The target was an antitoxin Xre/MbcA/ParS-like toxin-binding domain-containing protein from Paracoccaceae.

Target sequence: MDQLIAEIEVYTAARGISPQNLLRKVINAPWGQWQKWKDGTSSPTMIIADKLRDFMVANPAVETPEDAT

Starting antibody Fv, numbered sequentially along each chain: VH: EVQLVESGAEVKKPGASVKVSCKASGYTFTDDGIHWVRQAPGQRLEWMGWIVPQNGVTKYSQKFQDRVTITRDTSASTAYMELSSLRSEDTAIYYCARERDDFDSDDSSLDRFTIYYWGQGTLVTVSS VL: QSALTQPASVSGSPGQSITISCTGTSSLMGKRYSISWFQQHPGKAPKLMLYDVSKRPSGVSSRFSGSKSGNTASLTISGLQAEDEADYYCSSSRRMVGSVFGGGTKLTVL

All structures and outcomes were computed by comparing predicted complexes, not measured.

The first trial made heavy-chain V52N, and the model said it greatly weakened the interface. Val52, in CDR-H2, had packed against target Gly16. The variant could not be placed reliably on the target, so no new contacts explained the loss. The start remained the working design.

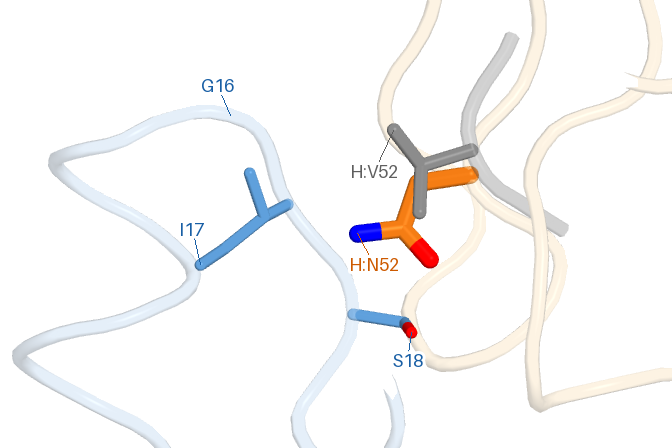
Heavy-chain V52N near target Gly16, Ile17 and Ser18, with the old side chain gray, the new one orange and target residues blue. Here and below, any dashes link polar atoms that lie close in one sampled model; the description keeps to bonds found in a majority of the models.

The light-chain R32F variant showed essentially unchanged predicted binding. Arg32, in CDR-L1, had formed a salt bridge with target Glu66, whereas phenylalanine found no lasting partner. The bridge from heavy-chain Asp101 to target Arg24 also disappeared. Neither charge pair seemed essential here, and the edit was not kept.

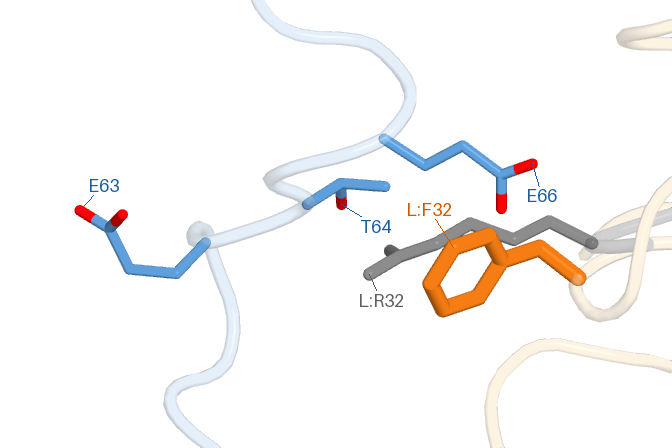
Light-chain R32F beside target Glu63, Thr64 and Glu66.

Heavy-chain T30Y + F103D with light-chain R32Y brought a decline in predicted affinity. Phe103, in CDR-H3, had lain against target Ile17, Asn21 and Lys25, but aspartate only grazed target Arg24. Heavy-chain Tyr30 made glancing contacts, and light-chain Tyr32 lost the bridge to target Glu66. Removing the Phe103 ring was a plausible cause, though it was not tested alone. All three were dropped.

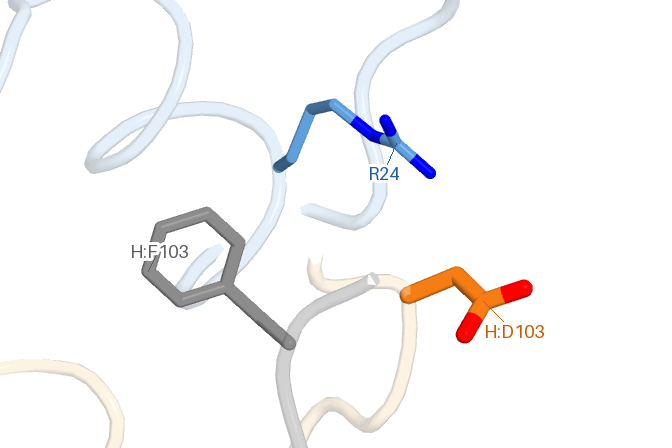
Heavy-chain F103D near target Arg24, with the old binder laid onto the new pose.

Heavy-chain F103Y + D111V with light-chain V97E performed far worse than the working design in the prediction. The edits added a hydroxyl to a packed ring, removed the acid paired with target Arg15, and put a charge at a CDR-L3 position with no stable contact. No dependable pose emerged to separate their effects, and the set was discarded.

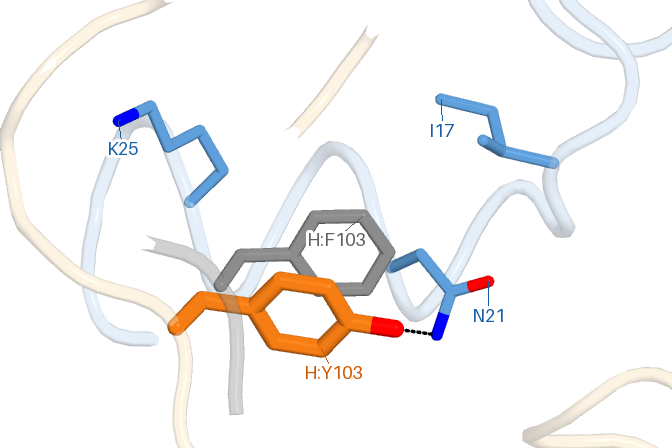
Heavy-chain F103Y with target Ile17, Asn21 and Lys25.

Heavy-chain D32F + D102Q + L110F made the binder stickier toward the target, as modelled. In CDR-H1, Phe32 traded a hydrogen bond to target Asn21 for packing on target Trp31. In CDR-H3, Leu110 had touched target Arg15 and Phe55, while Phe110 reached Ile17, Leu22, Lys25 and Phe55. Gln102 only brushed target Lys25.

Nearby, heavy-chain Phe103 shifted to target Arg24, Asp111 lost its salt bridge, and Asp104 and Asp106 lost backbone hydrogen bonds to target Lys25. Burying more nonpolar surface probably outweighed these losses, though no single edit could be credited. This became the working design.

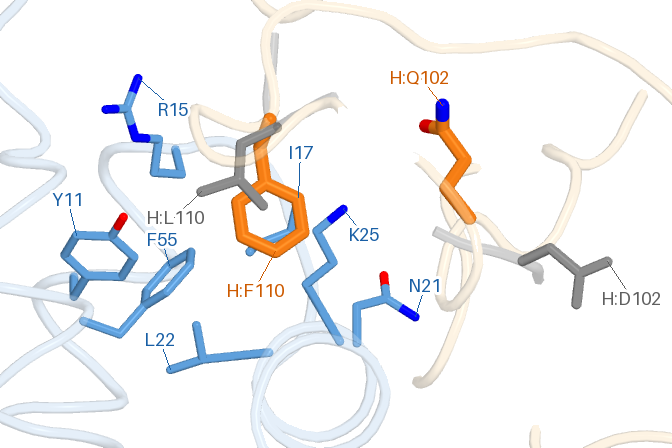
Heavy-chain L110F + D102Q among target Arg15, Ile17, Leu22, Lys25 and Phe55.

The model said heavy-chain D31F + F103I + S109L left the interface about as strong as before. Phe31 kept the backbone hydrogen bonds to target Ser18 and Asn21, and Ile103 still packed on target Arg24. Leu109 kept a backbone bond to target Arg15 and added contact with Asn59. Backbone bonds need no particular side chain, which may explain the tolerance. The edits were not adopted.

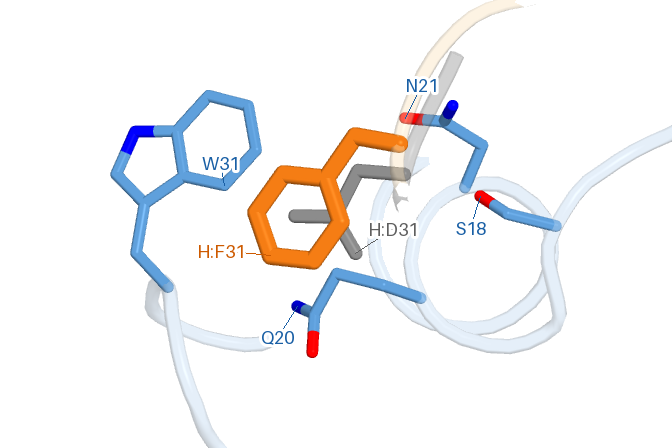
Heavy-chain D31F with target Ser18, Gln20, Asn21 and Trp31.

The variant with heavy-chain D31Y + D101G and light-chain R94Y showed reduced predicted binding. Tyr31 still packed on target Gln20 and Trp31 but lacked the backbone bonds to Ser18 and Asn21. Gly101 gave up a salt bridge to target Arg24 and packing on Trp31. Light-chain Tyr94 exchanged a bridge to target Glu63 for packing on Thr64 and Pro65. The polar losses may have added up, and the set was dropped.

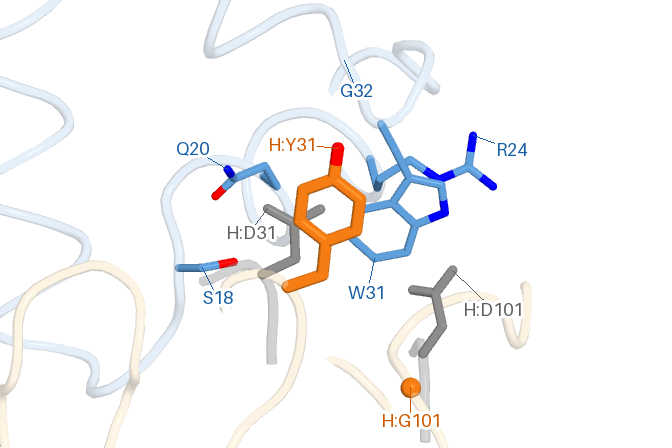
Heavy-chain D31Y + D101G near target Ser18, Gln20, Arg24 and Trp31.

Light-chain R95Y caused a steep decline in predicted affinity. Arg95, in CDR-L3, had hydrogen-bonded to the backbone of target Gly16 and packed on Gly16 and Ile17. The variant had no trustworthy pose. A rigid ring presumably could not replace a long, flexible hydrogen-bond donor, so arginine stayed.

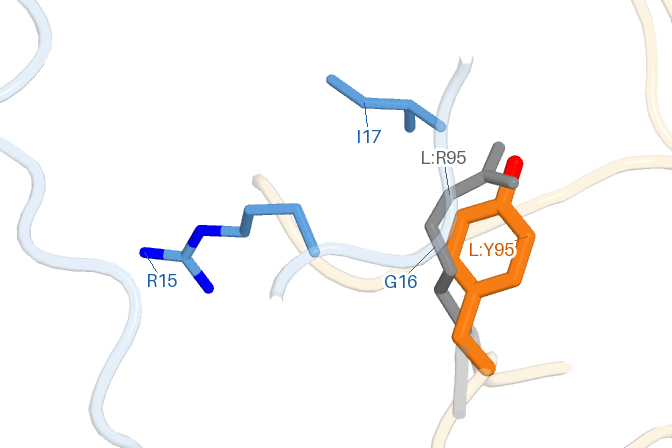
Light-chain R95Y near target Arg15, Gly16 and Ile17, with the variant laid onto the earlier design's pose.

Heavy-chain D107Y was predicted to perform worse than the working design. Asp107 had only skimmed target Lys25, and Tyr107 formed a backbone hydrogen bond to it. Heavy-chain Asp111 also regained its bridge to target Arg15. However, neighboring Ser108 left target Phe55 and Ser109 lost its bond to target Arg15, suggesting an unfavorable rearrangement of CDR-H3. Aspartate was retained.

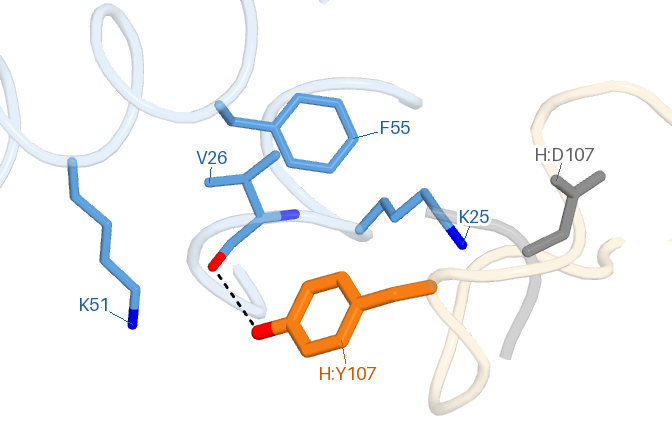
Heavy-chain D107Y near target Lys25, Val26, Lys51 and Phe55, with the old binder laid onto the new pose.

Heavy-chain Q54Y rendered the binder stickier in the prediction. Gln54, in CDR-H2, had packed only on target Pro19. Tyrosine kept that contact and both packed against and hydrogen-bonded to target Glu9 and Trp34. A ring tipped with a hydroxyl appeared to suit this partly polar patch, and the edit joined the working design.

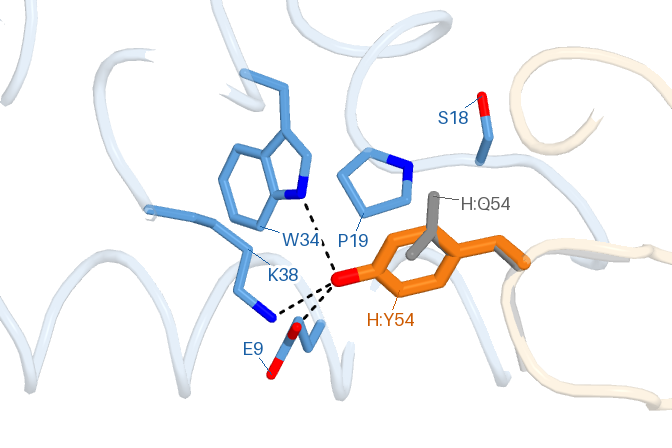
Heavy-chain Q54Y with target Glu9, Pro19 and Trp34.

According to the model, light-chain M29F left the interface intact. Neither residue at this CDR-L1 position made lasting contact with the target, so the ring had no evident surface to bury. Methionine stayed.

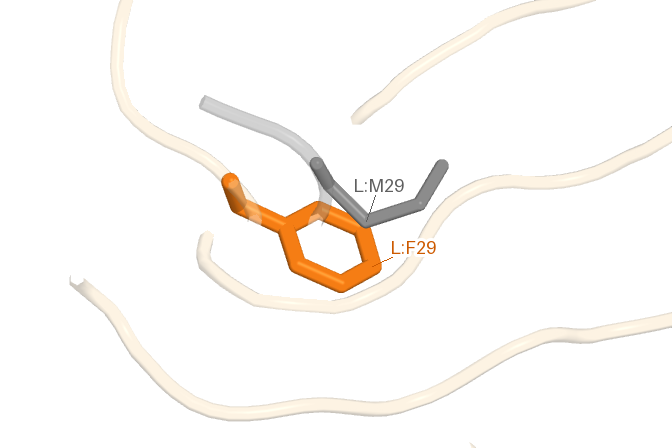
Light-chain M29F, with no target residue close enough to be drawn.

The heavy-chain Y54T variant showed about the same predicted binding. Threonine gave up the tyrosine's contacts but packed on target Thr12, Ala13 and Ser18. Heavy-chain Pro53 gained contact with target Ile17, while light-chain Arg95 lost its hydrogen bond to target Gly16. Different packing apparently compensated, so a ring was not required. Tyr54 remained in the working design.

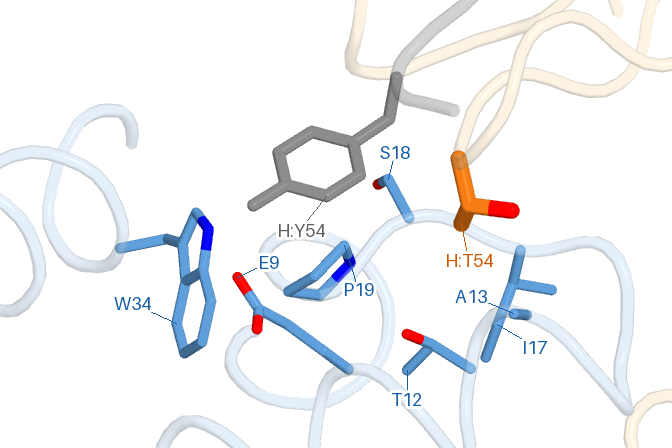
Heavy-chain Y54T among target Glu9, Thr12, Ala13, Ser18, Pro19 and Trp34.

Heavy-chain Y54D lowered predicted affinity. Like the original glutamine, aspartate packed only on target Pro19, offering neither tyrosine's hydrogen bonds nor threonine's alternative packing. Its negative charge may also have been unwelcome near target Glu9. The edit was not kept.

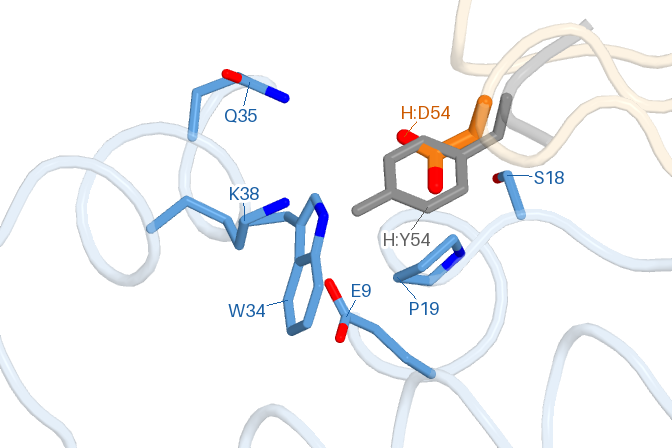
Heavy-chain Y54D near target Glu9, Pro19 and Trp34.

Heavy-chain V52N, tried again on the current working design, was predicted to perform better. Valine's packing on target Gly16 gave way to a hydrogen bond from asparagine to the backbone of target Ile17. The same edit had been very damaging in the starting design. Perhaps the intervening edits, including nearby Tyr54, now held the loop where the amide could find its partner. Asn52 was carried forward.

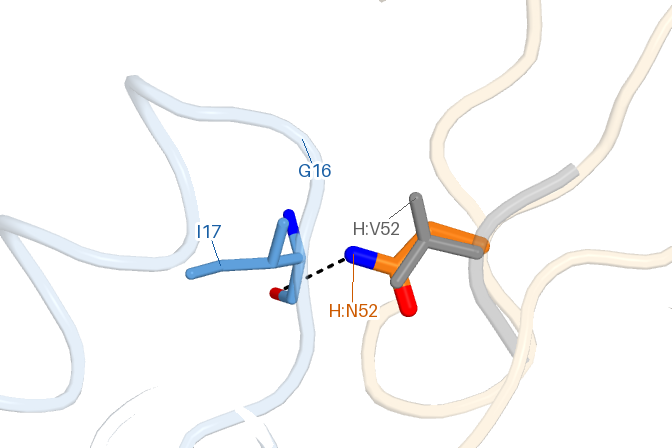
Heavy-chain V52N beside target Gly16 and Ile17.

Heavy-chain S105N left the modelled binder about as sticky as before. Ser105, in CDR-H3, already made a backbone hydrogen bond to target Lys25, and asparagine added a side-chain bond to it. Such a bond may gain little when it merely replaces bonds to water. Serine stayed.

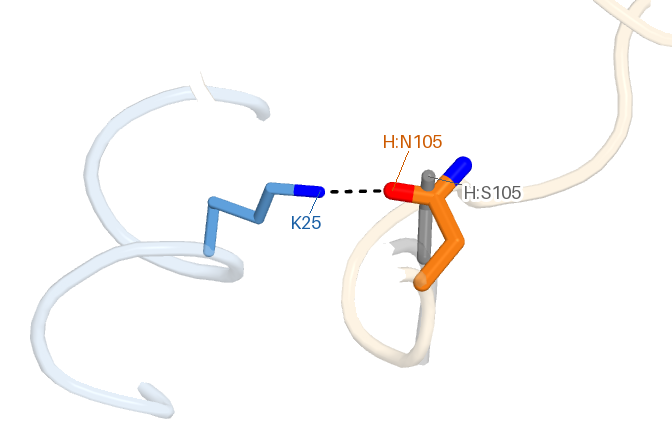
Heavy-chain S105N with target Lys25.

The best design overall carried heavy-chain D32F + V52N + Q54Y + D102Q + L110F and the original light chain. It was predicted to bind far better than the start, with a confidently modelled interface.

Final sequence: VH: EVQLVESGAEVKKPGASVKVSCKASGYTFTDFGIHWVRQAPGQRLEWMGWINPYNGVTKYSQKFQDRVTITRDTSASTAYMELSSLRSEDTAIYYCARERDQFDSDDSSFDRFTIYYWGQGTLVTVSS VL: QSALTQPASVSGSPGQSITISCTGTSSLMGKRYSISWFQQHPGKAPKLMLYDVSKRPSGVSSRFSGSKSGNTASLTISGLQAEDEADYYCSSSRRMVGSVFGGGTKLTVL

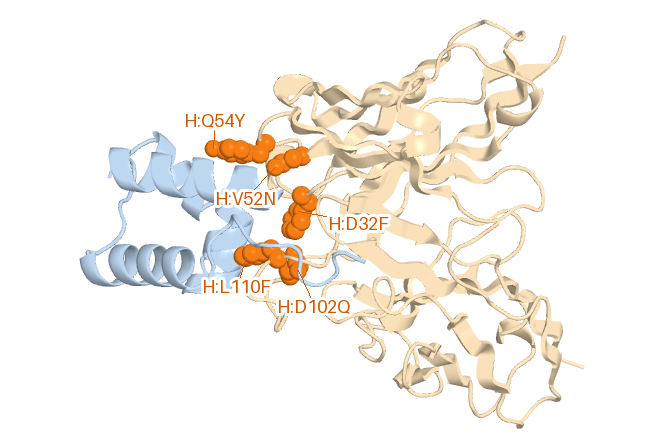
The whole final complex, with the target pale blue, the binder pale orange and side chains that differ from the start as orange spheres.

The predictions favored aromatic packing from heavy-chain Phe110 on target Ile17, Leu22, Lys25 and Phe55, and from heavy-chain Phe32 on target Trp31, although these arrived together with Gln102. They also favored hydrogen bonds along the target's Gly16 to Ser18 loop, supplied by light-chain Arg95, the backbone of heavy-chain residue 31 and, once the other edits were present, heavy-chain Asn52. Heavy-chain position 54 suited tyrosine reaching target Glu9 and Trp34, with threonine about as good. Near target Arg24, the favored designs had acidic heavy-chain Asp101 and a nonpolar side chain at heavy-chain 103.

The predictions argued against aspartate at heavy-chain 54, tyrosine at light-chain 95 or heavy-chain 107, and Asn52 in the otherwise unedited heavy chain. Less certainly, since they were tried only in combinations, they disfavored aspartate or tyrosine at heavy-chain 103 and glycine at heavy-chain 101. Phenylalanine at light-chain 29 or 32, where it found no target partner, offered no predicted gain.